Engineer: The target is peptide deformylase from Spirochaetota, with this sequence: MAVLKMRTYGDPVLRKRAEDVSELNDEILRYIIDLEDTLGKQNGVGLAAPQVGISKRIFVIDLRPSKEDKRIALINPEIIDRSSNVIEREEGCLSVPEVWGSVIRPESIKIKGMLPNGRIVTIRAEGLYARALQHEFDHLEGVLFIDYLSTGELDKNRDLIDQIIDKNRKKLERIQI

The starting minibinder is: MKLTVKEMRELLYKPNPEDVKELIEILGFKYEEGIIDAMSELDIKELVHVYKLFKKNGGRIYL

Backbone model:
Amino acid sequence: MAVLKMRTYGDPVLRKRAEDVSELNDEILRYIIDLEDTLGKQNGVGLAAPQVGISKRIFVIDLRPSKEDKRIALINPEIIDRSSNVIEREEGCLSVPEVWGSVIRPESIKIKGMLPNGRIVTIRAEGLYARALQHEFDHLEGVLFIDYLSTGELDKNRDLIDQIIDKNRKKLERIQI
Amino acid sequence: MKLTVKEMRELLYKPNPEDVKELIEILGFKYEEGIIDAMSELDIKELVHVYKLFKKNGGRIYL
Repeated sequence: MAVLKMRTYGDPVLRKRAEDVSELNDEILRYIIDLEDTLGKQNGVGLAAPQVGISKRIFVIDLRPSKEDKRIALINPEIIDRSSNVIEREEGCLSVPEVWGSVIRPESIKIKGMLPNGRIVTIRAEGLYARALQHEFDHLEGVLFIDYLSTGELDKNRDLIDQIIDKNRKKLERIQI
Repeated sequence: MKLTVKEMRELLYKPNPEDVKELIEILGFKYEEGIIDAMSELDIKELVHVYKLFKKNGGRIYL
């Protein structure tokens, strides 16, 4: 059980297509536990494995509190349907802290994936749930919500984005020594 | 400490009404008088969870 380090914008892991999970084993189940623990210490509704340096097609959503436990973890998710109607809403990401911008997305989706118990499910989602699922799915494709922002929105956030990149550059310089 | 659904509905009336209206609309409901009392138990639990995150993030939600 561990709280993992959040990876932020500029880290190459956020830009890779995450690797399929070929076998549901103890390592994969441990990643899910660690993702859930990490998200529980953060102020977000979702977390994808690349955001903590794990390039696997896994994400967790903590939006629908259960009577007993956390909401959902999906392994090898696939969006299999998207509504034709779209909604524009503000998004933010734990990997791009303090940056906010408007993103247009389908209002509803169907998403297929494997649960931690190995069962394959298809989820019909709408509203915030659908938006969160799409946001986390994008992480598995190496896509960040800022990729949808206008030049004007990016300009408003330039200083914050530059600060994030600078922290990553300083870290890389230390490793090279 | 767990809140009952009744306590959760009461909690939602204490926050800034404008914040709660915004969250209801973000969750995909049409805001109207009495919506908090009309929402299902699951929807109330979801709204309270998201509201707590919303307040921690200065009126915004990290996805």

Analyst: All structures and binding effects here are predictions, so experiments might show something different.

Engineer: Could you tell me whether Y62E with L63N improves the binder's predicted affinity?

Analyst: No, predicted affinity drops. In the starting baseline, the binder's terminal loop sets Tyr62 against target residues including Leu94 and Trp100, and its Leu63 against the target's Glu91, Arg131, Ala132 and His135. The candidate cannot be placed reliably. Polar replacements probably suit this packing poorly, though either could be responsible.

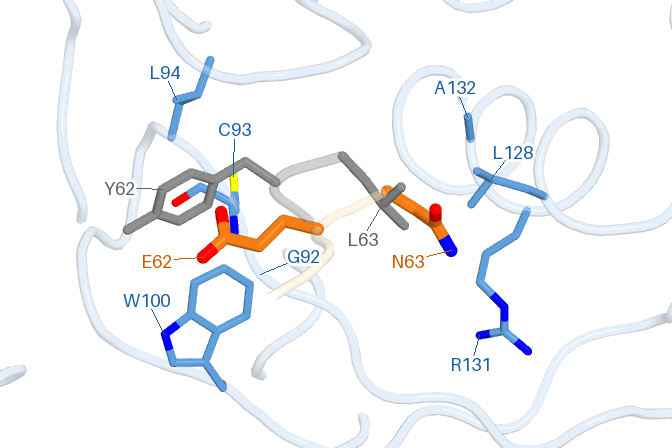
Y62E and L63N on the earlier design's pose near target Trp100 and Arg131, with old side chains gray, new ones orange and target residues blue. The close-ups each come from a single predicted structure, whose polar contacts are dashed; the text follows the consensus of the predictions, so the two can differ.

Engineer: True or false: Y62A alone strengthens predicted binding.

Analyst: False; predicted binding is essentially unchanged, and the baseline stays. Alanine gives up the ring's packing and the hydrogen bond to the target's Glu98 backbone, but keeps the backbone bond with target Val45. The ring therefore seems dispensable.

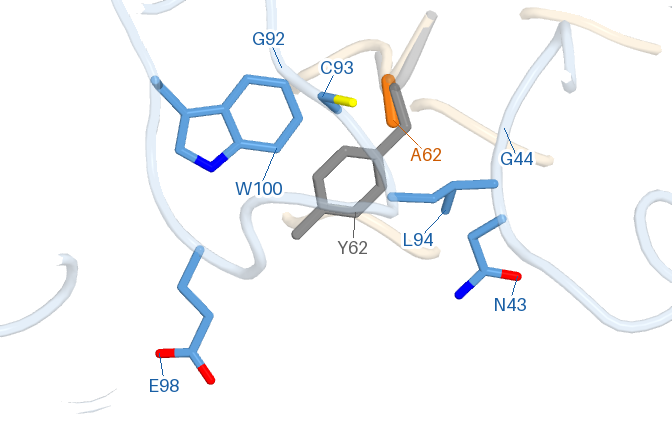
Y62A beside target Leu94, Glu98 and Trp100.

Engineer: Tag the candidate with K45E and Y62L as better, worse or tie.

Analyst: Better, as modelled, and it becomes the baseline. Binder Leu62 keeps tyrosine's packing partners and the backbone bond with target Val45, adding target Gly44 while losing the Glu98 bond. In the binder's third helix, Lys45 only grazes target Pro65, and Glu45 has no steady partner. Binder Ile61 gains contact with target Leu128, while binder Arg60 stops packing against target Glu90. Leucine may fit more comfortably, but the credit belongs to the pair.

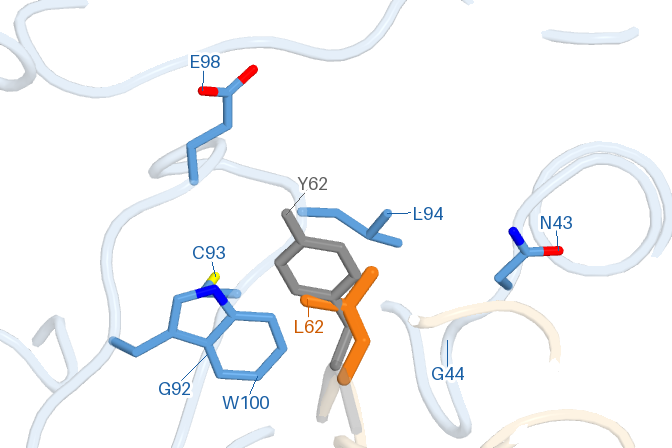
Y62L among target Gly44, Cys93, Leu94 and Trp100.

Engineer: Does N57M with L63M leave predicted affinity intact?

Analyst: No, predicted affinity drops sharply. In the baseline, binder Asn57 hydrogen-bonds to the target's Asn43 backbone, and binder Leu63 combines packing with backbone bonding. No dependable arrangement emerges for the candidate. Methionine lacks asparagine's polar amide and leucine's branched shape, and either difference could matter.

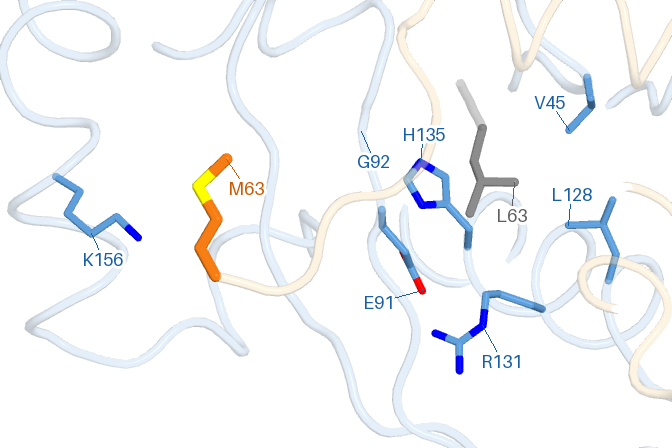
L63M overlaid on the earlier design's pose, near target Glu91, Arg131 and His135.

Engineer: Can you say whether H49L with L62F improves computed affinity?

Analyst: No, computed affinity falls a long way. His49, in the binder's third helix, rests against target Asp62 and hydrogen-bonds to its backbone, which a leucine side chain cannot do. Phenylalanine meanwhile brings a ring back to binder position 62. The candidate's placement is uncertain, so losing that bond is only a plausible cause.

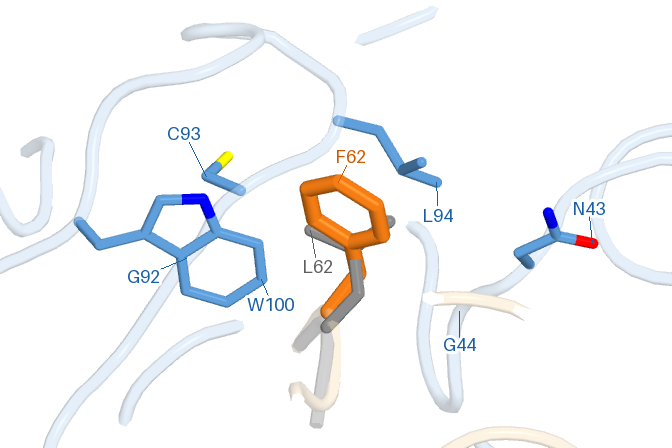
L62F beside target Asn43, Leu94 and Trp100.

Engineer: True or false: V48I with L62Y strengthens modelled binding.

Analyst: False; modelled binding gets weaker. Binder Val48, in the third helix, has no lasting target contact, whereas binder Leu62 lies against target Cys93, Leu94 and Trp100. The result fits a preference for leucine over tyrosine, but there is no trustworthy complex to inspect, and isoleucine could also affect the helix.

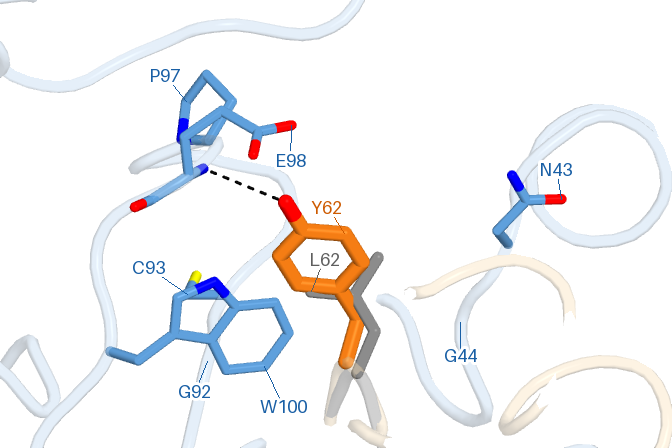
L62Y near target Pro97, Glu98 and Trp100.

Engineer: Which tag fits H49E with N57T: better, worse or tie?

Analyst: Worse, by a wide predicted margin. Binder His49 and Asn57 hydrogen-bond to the target backbone at Asp62 and Asn43, respectively, and their replacements' contacts are unresolved. Glutamate would bring negative charge near an aspartate, and threonine may be too short to replace asparagine.

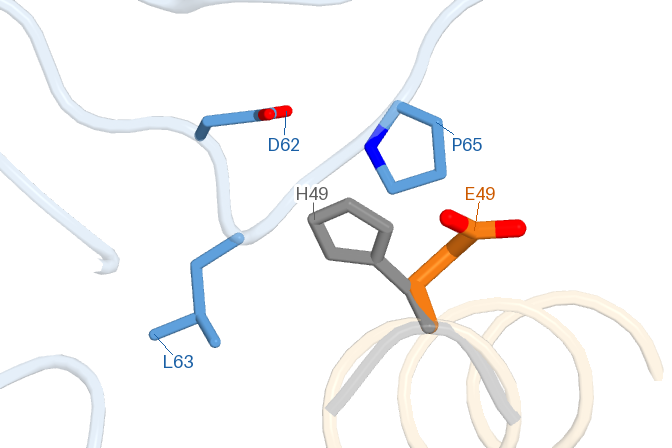
H49E laid onto the earlier design's pose, by target Asp62, Leu63 and Pro65.

Engineer: Does R60E leave the expected affinity intact?

Analyst: No, expected affinity drops steeply. Arg60, in the binder's terminal loop, forms a salt bridge with target Glu90 and leans on target Trp100. The candidate has no reliable pose, but charge reversal is a likely explanation, since glutamate would face a like charge.

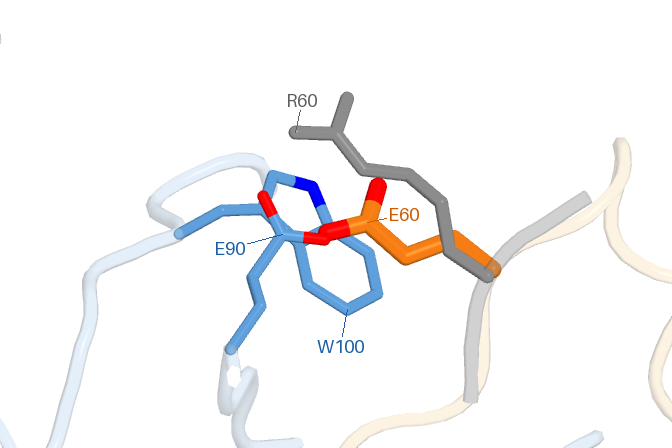
R60E on the earlier design's pose, with target Glu90 and Trp100.

Engineer: Would you tell me whether I61F improves predicted affinity?

Analyst: No, predicted affinity is steady, so the baseline keeps Ile61. Both side chains at this loop position contact target Leu128, suggesting that either hydrophobic shape serves. Binder Leu63 also picks up target Val45, without evident benefit.

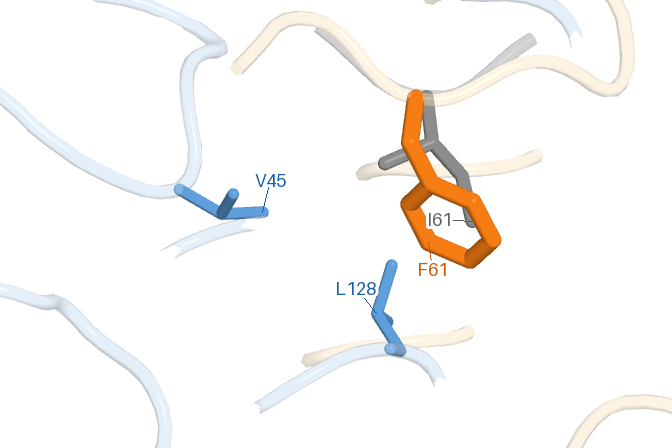
I61F next to target Val45 and Leu128.

Engineer: True or false: L53A strengthens computed binding.

Analyst: False; computed binding weakens. Leu53 reaches from the binder's third helix to target Asn43, while alanine only brushes that residue and target Val45. Binder Glu46 also loses its packing against target Leu63. A methyl group seems too small to fill the space.

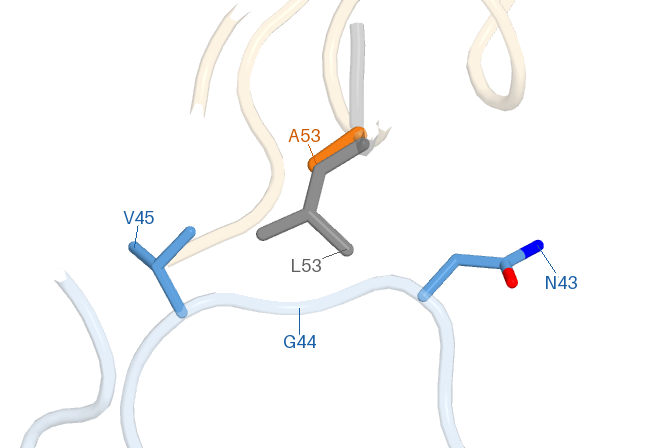
L53A facing target Asn43, Gly44 and Val45.

Engineer: Tag the L23V candidate: better, worse or tie.

Analyst: Better, by a large predicted margin, making it the new baseline. Neither side chain at this second-helix position holds a target contact. Elsewhere, binder Leu27 gains a backbone-to-backbone hydrogen bond with target Leu128, binder Glu45 bonds to target Ser66, and binder His49 packs against target Leu63, although binder Ile61 loses target Leu128. The smaller residue may let the helices settle differently against the target.

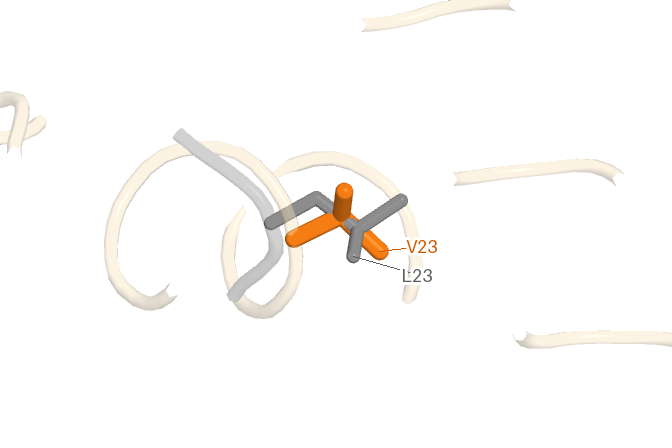
L23V, with no target residue close enough to draw.

Engineer: Does E25W with H49Q leave modelled affinity intact?

Analyst: No, modelled affinity drops greatly. In the baseline, Glu25 of the binder's second helix has a backbone hydrogen bond to target Arg89, and binder His49 bonds to target Asp62 while touching target Leu63 and Pro65. The candidate's position is unclear. Glutamine can hydrogen-bond but may not reproduce histidine's geometry, and the bulky tryptophan could also interfere.

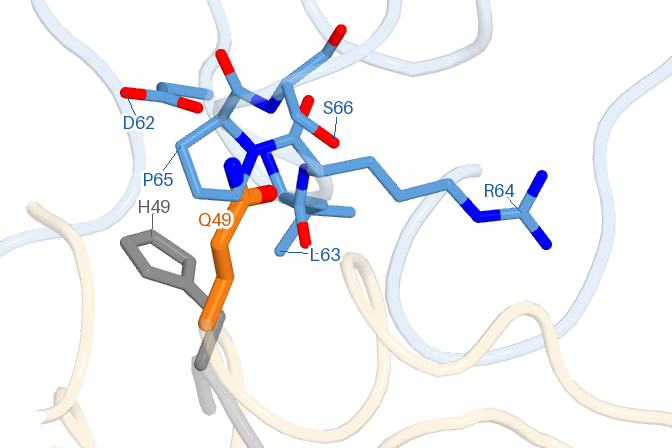
H49Q superimposed on the earlier design's pose, near target Asp62, Leu63 and Pro65.

Engineer: Could you say whether E25K with L53E improves expected affinity?

Analyst: No, expected affinity is far lower. Binder Lys25 only skims target Arg89, without the earlier bond. Binder Glu53 trades packing against target Asn43 for contact with Val45 and a hydrogen bond to the Gly44 backbone. Binder Ile61 also gains target Val45, but binder Leu27 loses its backbone bond with target Leu128. Putting a charge where leucine sits may cost more than the new bond repays, though neither change is tested alone.

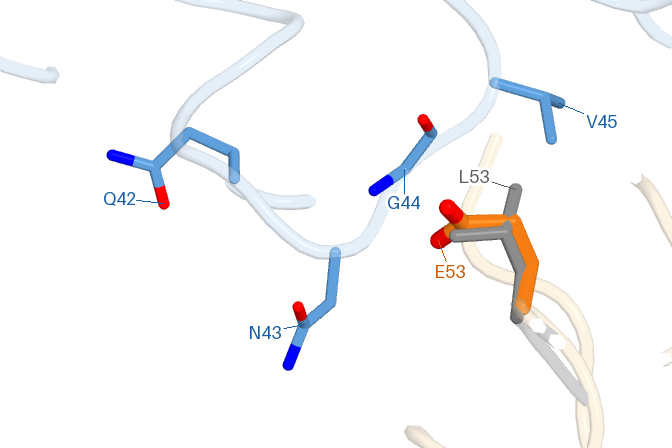
L53E beside target Asn43, Gly44 and Val45.

Engineer: True or false: H49F with L62Y strengthens predicted binding.

Analyst: False; predicted binding gets weaker. Binder Phe49 lies against target Asp62 and Leu63 but lacks histidine's hydrogen bond. Binder Tyr62 adds target Leu94, Pro97 and a bond to the Glu98 backbone, while binder Leu42 loses target Arg64. Tyrosine's extra contacts apparently do not offset the losses.

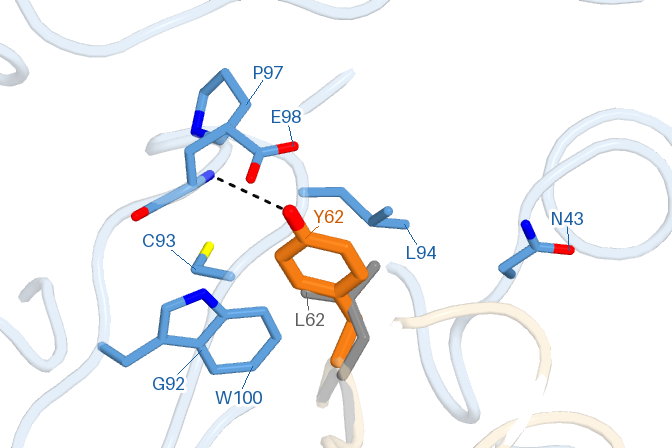
L62Y among target Leu94, Pro97, Glu98 and Trp100.

Engineer: How would you tag A38K with I44L: better, worse or tie?

Analyst: Better in the predictions, and both changes enter the baseline. Binder position 38 lies in a loop and 44 in the third helix, and neither steadily touches the target before or after. Binder His49 gains packing against target Arg64, but the contacts do not really explain the gain or separate the changes.

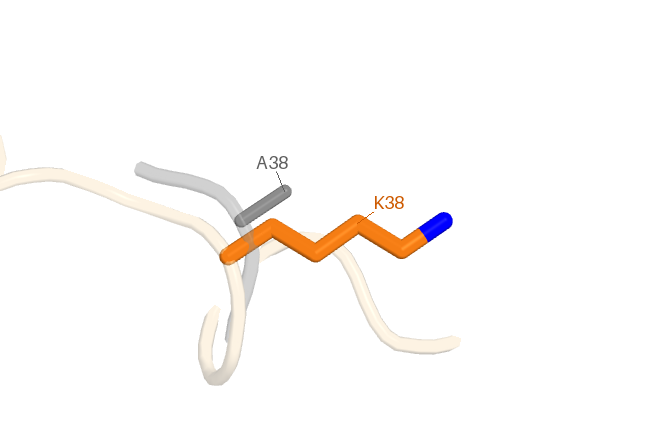
A38K, with no target residue near enough to show.

Engineer: Does K56A with N57M leave computed affinity intact?

Analyst: No, computed affinity drops. In the binder's third helix, Ala56 touches target Asn43 as lysine does. Binder Met57 rests against target Asn43 and Trp100 but gives up the hydrogen bond to the Asn43 backbone, and binder Glu45 loses target Arg64. The missing bond is a reasonable suspect, although shortening lysine may contribute.

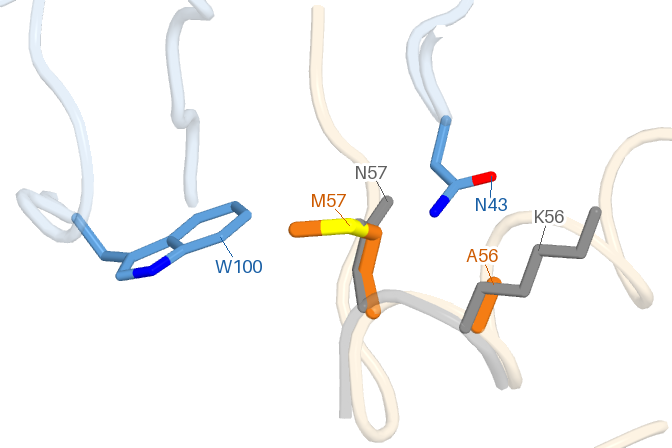
N57M and K56A near target Asn43 and Trp100.

Engineer: Which design is best overall?

Analyst: The baseline carrying L23V, A38K, I44L, K45E and Y62L, which is predicted to bind far better than the start. Its sequence is: MKLTVKEMRELLYKPNPEDVKEVIEILGFKYEEGIIDKMSELDLEELVHVYKLFKKNGGRILL

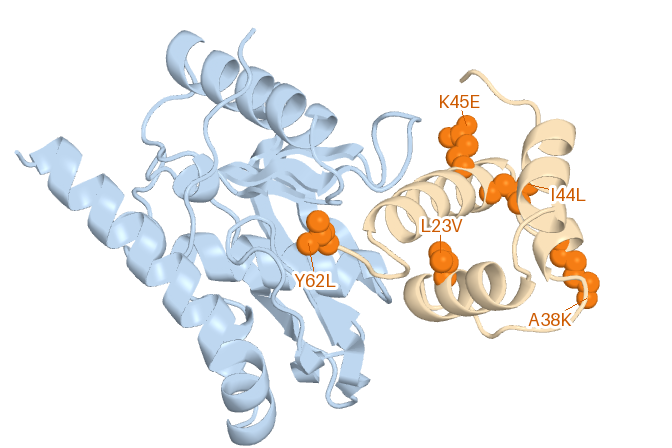
The whole final complex, with the target pale blue, the binder pale orange and side chains that differ from the start as orange spheres.

Engineer: What does this target want from a binder?

Analyst: In the binder's terminal loop, the predictions favor positive Arg60 against target Glu90 and Trp100, followed by hydrophobic residues. Binder position 61 accepts isoleucine or phenylalanine, and leucines at 62 and 63 provide packing while their backbones bond to target Val45 and Gly92.

Along the binder's third helix, they favor a substantial nonpolar side chain at 53, with His49 and Asn57 bonding to the target backbone, though evidence for those two comes from paired changes. Binder Glu45 bonds to target Ser66, and binder Glu46 pairs with target Lys70. The binder's hydrophobic Ile26, Leu27 and Val50 gather around target Leu128, and valine is favored over leucine at binder position 23, despite having no steady target contact.

The predictions argue against negative charge at binder position 60 and alanine at 53. More tentatively, they discourage charge at 53, polar replacements at 62 and 63 together, and trading the hydrogen bonds at 49 and 57 for packing alone.